Reading a nanobody interface with a Paenibacillus DUF3024 protein, edit by edit

The target is a DUF3024 domain-containing protein from Paenibacillus, possibly just one domain of it: MDDFTKKRIQKIMDHYTENAVPEHVKSQIKISYKFRGNHVTLIEERQAFQSDQWVQMPVAQFRLDEKAWKVYWQDSKGKWHFIDDIEPNEDFETQLKIVDEGHNGMFWG

The starting binder is a nanobody (VHH): EVQLVESGGGLVQAGGSLRLSCVASGIDVEYASLAWYRQPPGNERDWVATINFKGIRYADSVKGRFTVSRDNAKNTLYLQMNSLEPEDTATYYCWDRLNKIWGQGTLVTVSS

In silico complex, binder last:
Amino acid sequence: MDDFTKKRIQKIMDHYTENAVPEHVKSQIKISYKFRGNHVTLIEERQAFQSDQWVQMPVAQFRLDEKAWKVYWQDSKGKWHFIDDIEPNEDFETQLKIVDEGHNGMFWG
Amino acid sequence: EVQLVESGGGLVQAGGSLRLSCVASGIDVEYASLAWYRQPPGNERDWVATINFKGIRYADSVKGRFTVSRDNAKNTLYLQMNSLEPEDTATYYCWDRLNKIWGQGTLVTVSS
């Protein structure tokens, strides 16, 4: 992923993750993201029950392939799967919006 | 140890109502990411509704008929099902996303 694209996605994701969680639950819930190559992983972090330990729960993964963003979900064994009914799209914000809205319960739980 | 126990299933006539309960232990329902799923006979599990920090979301097929709520004092998640149709016949499951735990399920049968 070139530096210009990475910085643009970072700006989008910084704004999204900073505003995704209502103030009254921020002590127990965080939204974060990470890059690896052409992959952007959206992560929900939660404080474990009666603990100060944080658990990371991947929500979705965006993979840049030939100028288009593909959306992946993670199964119970940790394997990522392409989502056939989410069409690849050059516009990252379109793909982020689909994930944010939940896509028939596939994301966020 | 996390456990989810569903109850409240049964036989109901079309147009009727039923309330399902999911009693949790080892998690705090107030802050948990919890969902209802259902598995019709001979089919895969379908998402019904989710409650988490983003709010409550419903599958299109149940919007306006089903309502999720919780009672934090009893650490219990509810699914109120109104205007039931034969297509709502399924085993209903409670799901905890953080721990990846299912309940045992409760059967709902809607007769025509």
């Amino acid at each position: 992923m070139d530096d210009f694209t990475k910085k643009r996605i970072q700006k989008i994701m910084d704004h999204y993750t900073e505003n995704a969680v209502p103030e009254h639950v921020k002590s127990q819930i965080k939204i974060s993201y990470k890059f690896r190559g052409n992959h952007v992983t959206l992560i929900e972090e939660r404080q474990a029950f009666q603990s100060d330990q944080w658990v990371q729960m991947p929500v979705a993964q965006f993979r840049l392939d030939e100028k288009a963003w593909k959306v992946y979900w993670q199964d119970s064994k940790g394997k990522w799967h392409f989502i056939d009914d989410i069409e690849p799209n050059e516009d990252f914000e379109t793909q982020l919006k689909i994930v944010d809205e939940g896509h028939n319960g596939m994301f966020w739980g | 140890e996390v456990q989810l126990v569903e109850s409240g299933g049964g036989l109901v006539q079309a147009g009727g109502s039923l309330r399902l309960s999911c009693v949790a232990s080892g998690i705090d329902v107030e802050y948990a990411s919890l969902a209802w799923y259902r598995q019709p006979p001979g089919n895969e599990r379908d998402w019904v509704a989710t409650i988490n920090f983003k709010g409550i979301r419903y599958a299109d097929s149940v919007k306006g008929r089903f309502t999720v709520s919780r009672d934090n004092a009893k650490n219990t998640l509810y699914l109120q099902m109104n205007s039931l149709e034969p297509e709502d016949t399924a085993t209903y499951y409670c799901w905890d996303r953080l721990n990846k735990i299912w309940g045992q399920g409760t059967l709902v049968t809607v007769s025509s």

The site on the target spans strand residues I29, I31, E44 to R46 and V55 to M57, a helix and loop around A20 to Q28, and the C-terminal stretch from D100 to G109. Numbering runs sequentially along each chain, without an antibody scheme. All complexes here are models, and every binding outcome is a prediction drawn from them rather than a measurement. Each variant is compared with the parent sequence, meaning the best design so far.

Q: Binder Y31, in CDR1, lies against target Q28 and hydrogen bonds through its backbone to target R46. What does Y31W do?

A: Predicted affinity is essentially unchanged, and the parent sequence stays. Tryptophan keeps those contacts, reaches target V25 and adds a hydrogen bond to Q28. Either ring seems adequate here.

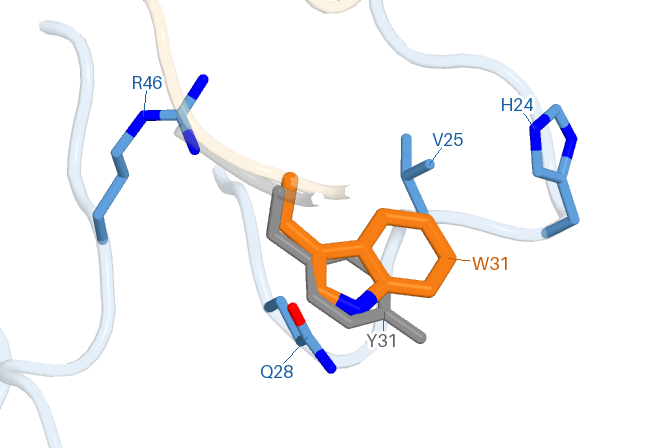
Y31W beside target V25, Q28 and R46, with the old side chain in gray, the new one in orange and target residues in blue. These views use one predicted model apiece and draw its polar contacts as dashes; the text follows the consensus of the predictions, so the two can differ.

Q: Binder S33, also in CDR1, hydrogen bonds to the backbone of target W108. How does S33N fare?

A: It underperforms in silico and is dropped. The model cannot place this variant reliably, so its contacts are unknown. Asparagine may be too large for the space serine occupies.

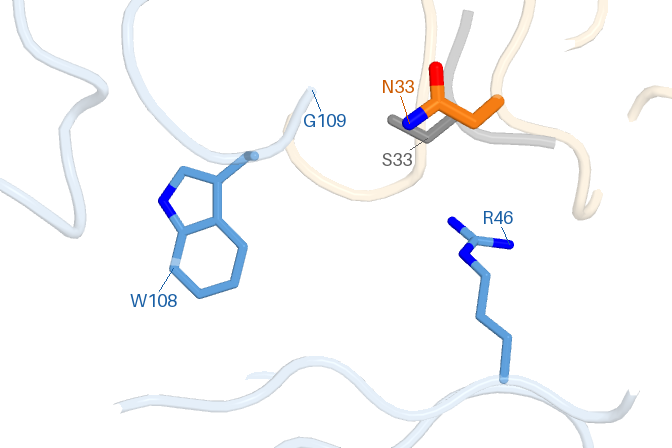
S33N near target R46, W108 and G109.

Q: Binder D28, in CDR1, rests against target F49. What follows from D28I?

A: The variant performs about the same in silico and is not kept. Isoleucine finds no lasting partner on the target, while binder L98 picks up target R46. The F49 contact appears dispensable.

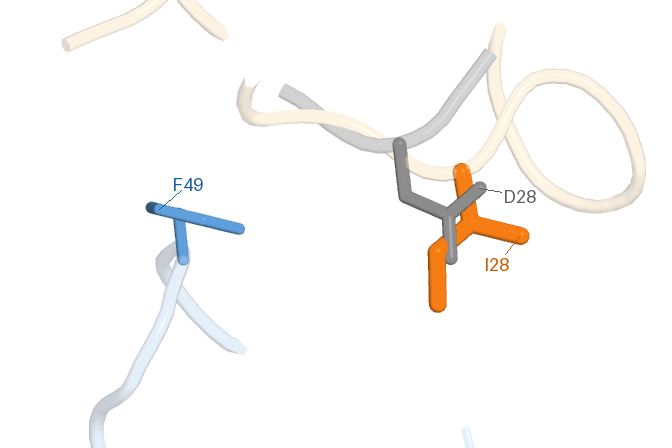
D28I with target F49.

Q: Binder F53, in CDR2, sits among target V21, I29, I31, E44 and W108. What happens with F53L?

A: The variant is predicted to bind more weakly, so F53 stays. No dependable binding arrangement emerges. Leucine is hydrophobic too, but may be too small to fill this largely nonpolar pocket.

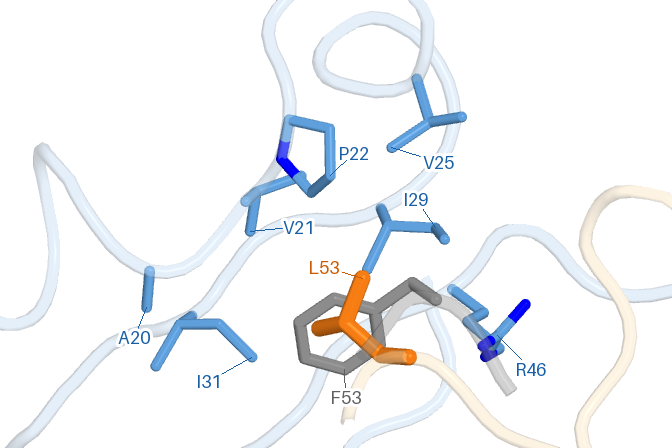
F53L among target A20, V21, P22, I29 and I31.

Q: Binder K54, in CDR2, forms a salt bridge with target D100 and lies along target W108. What is the effect of K54I?

A: Predicted affinity decreases, and the edit is discarded. The modeled complex is too uncertain to read. Isoleucine offers D100 neither a charge nor a side-chain hydrogen bond, which could account for the loss.

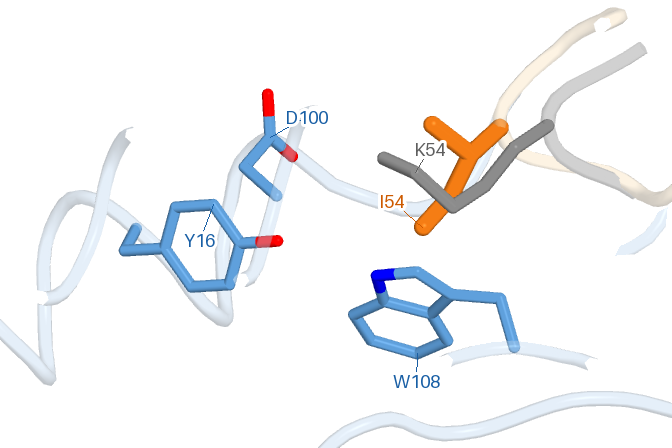
K54I near target Y16, D100 and W108.

Q: Binder T50, in CDR2, touches target G109 and hydrogen bonds to its backbone. Where does T50N lead?

A: It outperforms in silico and becomes the parent sequence. N50 still touches G109, though without the hydrogen bond. Binder S33 switches its hydrogen bond from target W108 to R46, binder L98 gains R46, and binder F53 leaves target E44. The interface may settle a little differently, but these contacts do not clearly explain the gain.

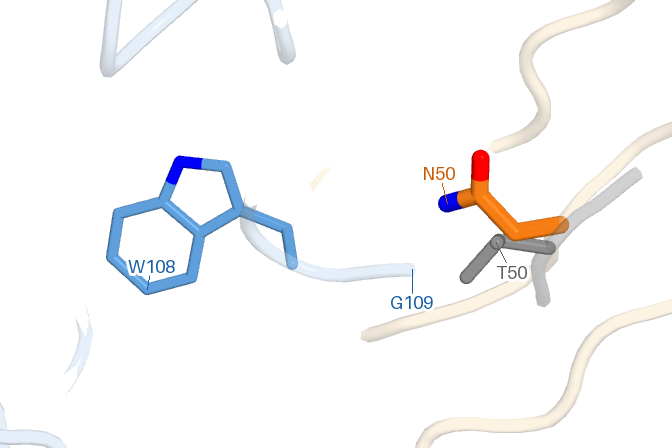
T50N beside target W108 and G109.

Q: Binder F53 now contacts target A20, V21, P22, I29, I31 and W108. What does F53W do?

A: Predicted affinity holds level, and F53 is retained. Tryptophan keeps the same neighbors and hydrogen bonds to target E44, while binder K54 and R97 gain hydrogen bonds to the backbones of target D100 and F107. The pocket apparently accepts a larger ring without rewarding it.

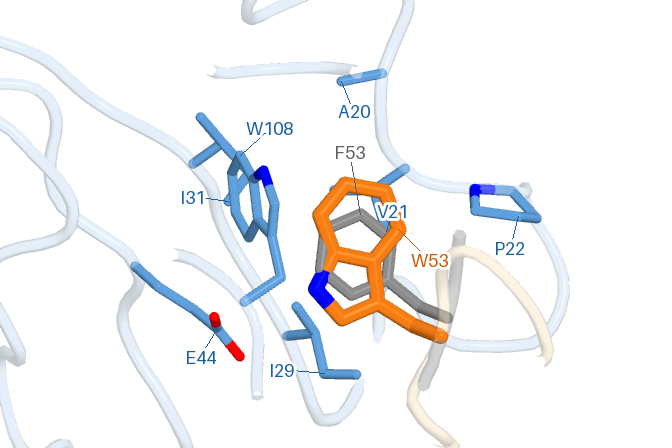
F53W among target A20, V21, P22, I29, I31, E44 and W108.

Q: With N50 in place and binder F53 in that same pocket, how does F53L fare?

A: It underperforms in silico and is set aside. Leucine touches target I29, E44 and W108 but loses A20, V21, P22 and I31. Binder S33 returns its hydrogen bond from target R46 to W108, and binder K54 gains one to target Y16. Filling the pocket seems to take a broad aromatic side chain.

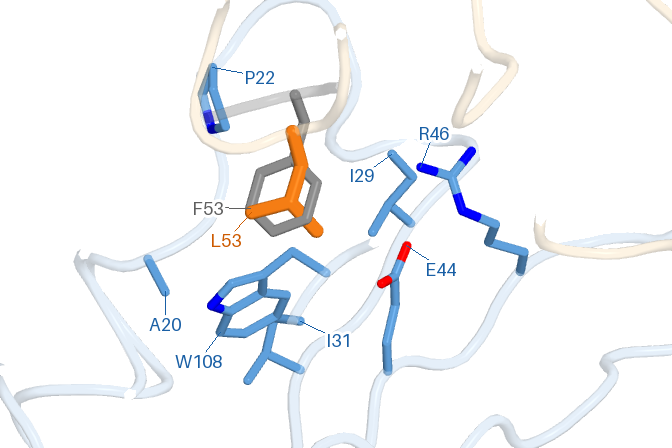
F53L with target A20, P22, I29, I31, E44 and W108.

Q: Binder R57, in CDR2, initially hydrogen bonds to the backbones of target D100 and E101, but in the current parent sequence only grazes them. What comes of R57E?

A: Predicted affinity increases greatly, and this variant becomes the parent sequence. E57 lies against target G102 and hydrogen bonds to the backbones of N104 and G105, while binder K54 gains a bond to the backbone of target D100. The acidic neighbors might suggest a positive partner, but the glutamate probably succeeds by accepting hydrogen bonds from the loop's backbone NH groups.

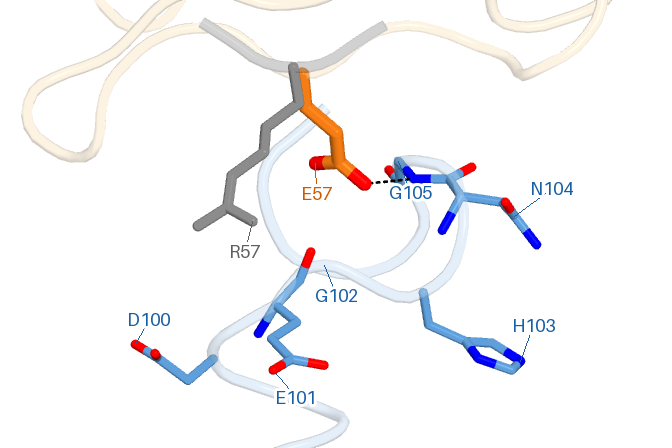
R57E along the target stretch from D100 to G105.

Q: Binder E57 now engages target G102, N104 and G105. What happens with E57K?

A: The variant is predicted to bind more weakly, and E57 stays. Lysine touches only target E101, and the backbone hydrogen bonds vanish. Like arginine, it is a donor where the loop seems to want an acceptor.

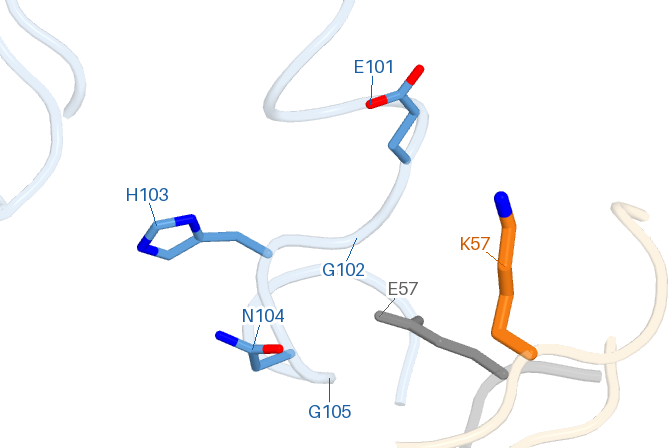
E57K along the target stretch from E101 to G105.

Q: Binder L98, in CDR3, contacts target R46, V55 and M57. What is the effect of L98W?

A: This variant is predicted to bind more tightly and takes over as the parent sequence. Tryptophan keeps those partners and extends to target E44 and E45. Broader coverage of the strands likely outweighs the hydrogen bonds lost between binder S33 and target R46, and between binder N52 and the target W108 backbone.

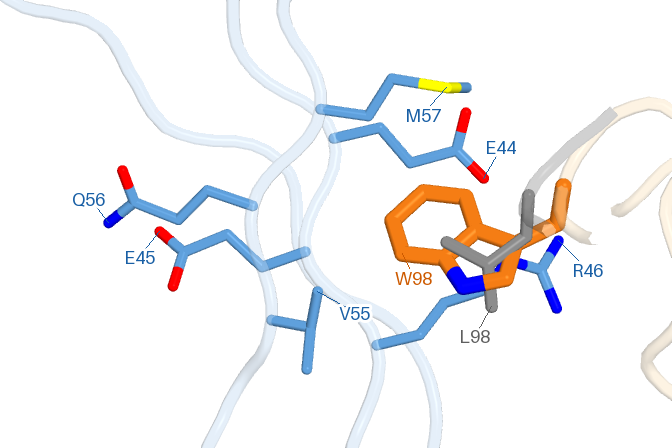
L98W over target E44, E45, R46, V55 and M57.

Q: Binder S33 now makes only faint contact with target R46 and W108. Where does S33Y lead?

A: Predicted affinity decreases sharply, so serine remains. Tyrosine touches target E44 and W108 and hydrogen bonds to E44, and binder N52 regains its bond to the W108 backbone. Those additions do not explain the drop. Since asparagine also fares poorly, crowding is a plausible cause.

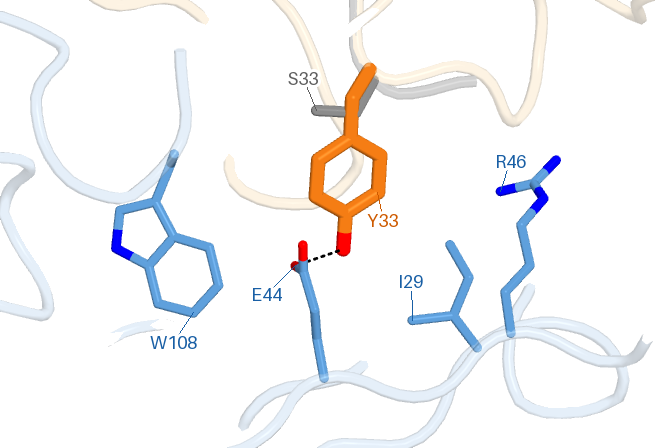
S33Y near target I29, E44, R46 and W108.

Q: Binder K54 holds target D100 by a salt bridge and a hydrogen bond to its backbone, and also touches target W108. What does K54N do?

A: Predicted affinity hardly moves, and the parent sequence keeps lysine. Asparagine gives up the salt bridge but retains the backbone bond and W108. Binder A35 and Y37 reach target G109, binder N50 bonds to the W108 backbone, and binder R97 loses target M57. Taken with K54I, this suggests that hydrogen bond donation matters more here than charge.

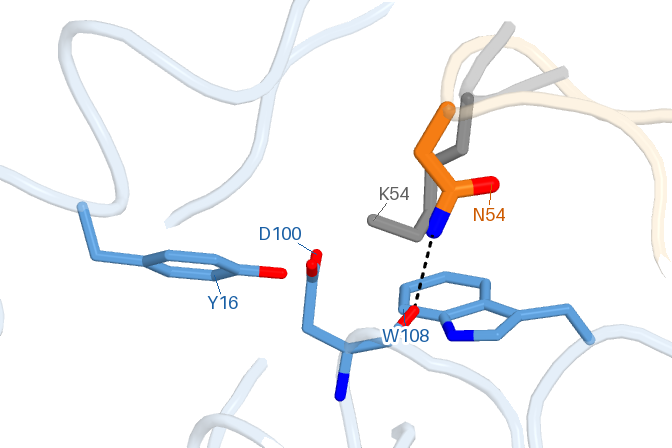
K54N near target Y16, D100 and W108.

Q: Binder R97, in CDR3, forms a salt bridge with target E44, hydrogen bonds to the F107 backbone, and touches M57, W108 and G109. What follows from R97L?

A: The variant underperforms in silico and is not adopted. Leucine keeps only M57 and G109. Binder F53 trades target P22 for E44, and binder S33 and N52 recover their hydrogen bonds, but this apparently cannot replace arginine's polar interactions.

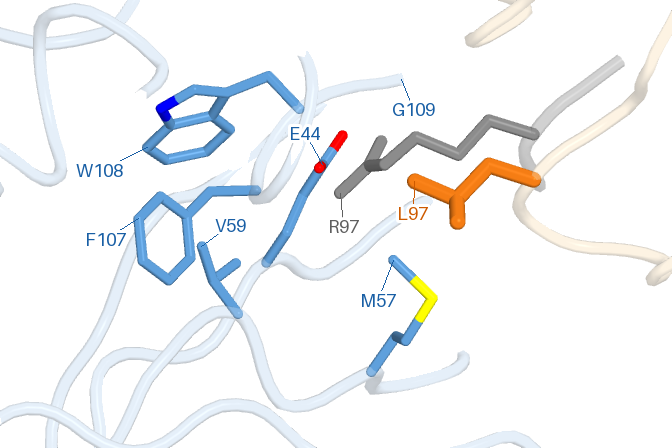
R97L among target E44, M57, F107, W108 and G109.

Q: Starting from the same binder R97 contacts, how does R97S fare?

A: It is predicted to bind much more weakly and is discarded. Serine touches only target G109, and binder K54 loses its bond to the target D100 backbone, although binder S33, N50 and N52 gain hydrogen bonds. So short a side chain probably leaves a gap as well as losing the salt bridge.

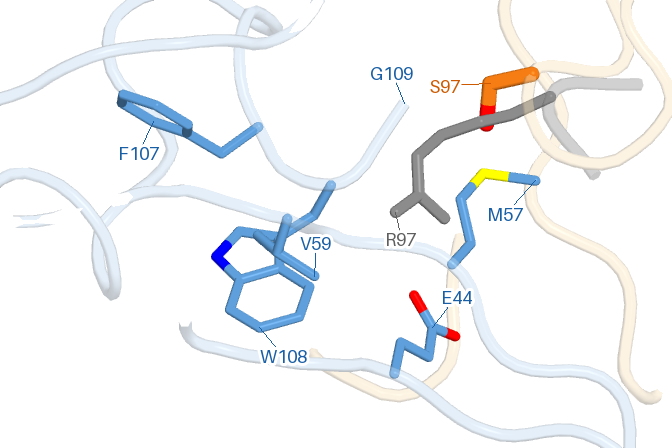
R97S with target E44, M57, W108 and G109.

Q: And what of R97Y, which puts a ring where binder R97 meets target E44 and its neighbors?

A: Predicted affinity decreases steeply, so R97 stays. Tyrosine preserves the contacts with target M57, W108 and G109 and the bond to the F107 backbone, and other binder residues shift as they do with serine. All three replacements lack the E44 salt bridge, which points to the importance of charge, though the contacts leave unclear why leucine costs less.

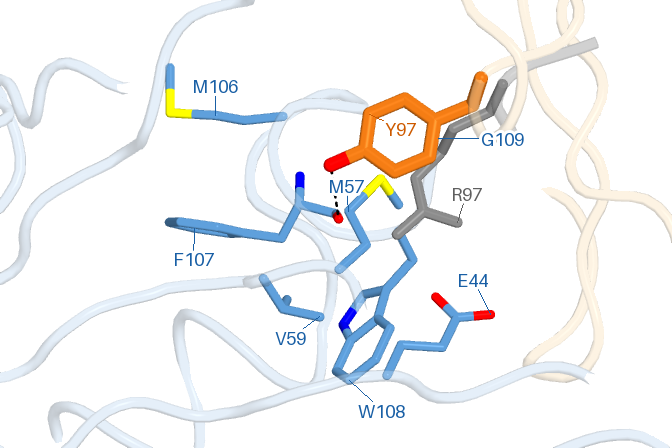
R97Y among target E44, M57, F107, W108 and G109.

Q: Binder W95, in CDR3, only brushes target G109. What happens with W95K?

A: The variant matches the parent sequence in silico and is not carried forward. Lysine is just as marginal a contact. Binder A35 gains target G109, binder N50 touches and hydrogen bonds to target W108, and binder R97 loses target M57. Position 95 seems to contribute little directly.

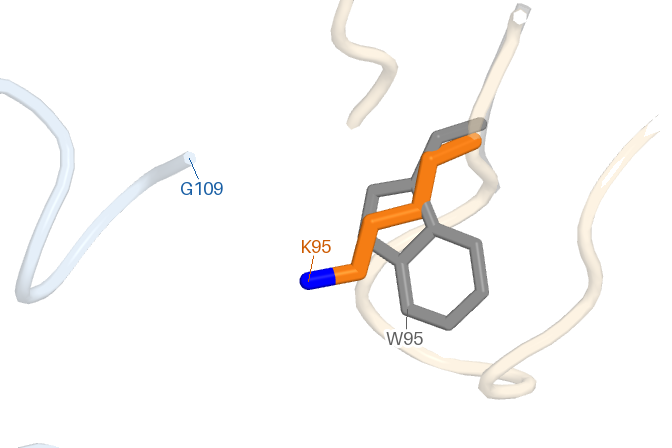
W95K near target G109.

The best design overall carries T50N+R57E+L98W. It is predicted to bind far more tightly than the starting nanobody, with a confidently modeled interface: EVQLVESGGGLVQAGGSLRLSCVASGIDVEYASLAWYRQPPGNERDWVANINFKGIEYADSVKGRFTVSRDNAKNTLYLQMNSLEPEDTATYYCWDRWNKIWGQGTLVTVSS

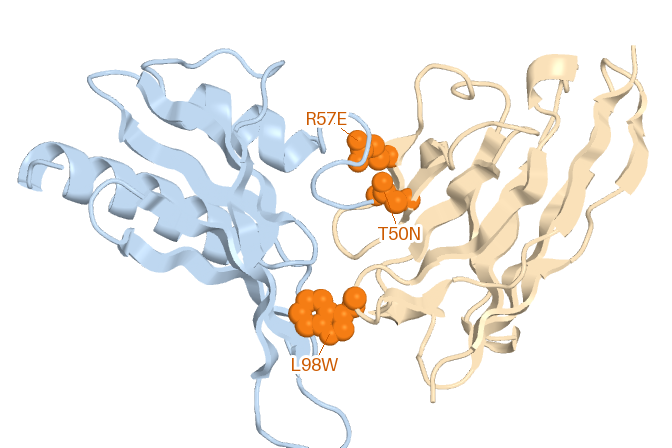
The whole final complex, with the target in pale blue, the binder in pale orange and the side chains that differ from the start as orange spheres.

For this target, the predictions favor an aromatic residue, phenylalanine or tryptophan, at binder position 53 in the pocket lined by target A20, V21, P22, I29, I31 and W108. They favor arginine at binder 97 to pair with target E44, tryptophan at binder 98 across the strands, and glutamate at binder 57 against the backbone of target N104 and G105. Binder 54 appears to need a donor, lysine or asparagine, facing target D100, and asparagine is preferred to threonine at binder 50, beside target G109. Binder Y31 and framework W47 complete the interface, while binder positions 28, 31 and 95 tolerate the edits tried.

The predictions argue against enlarging binder S33, placing leucine at 53 or isoleucine at 54, putting a positive charge at 57, or removing the one at 97. Extra modeled contacts alone are a poor guide, since several variants add hydrogen bonds without any increase in predicted affinity.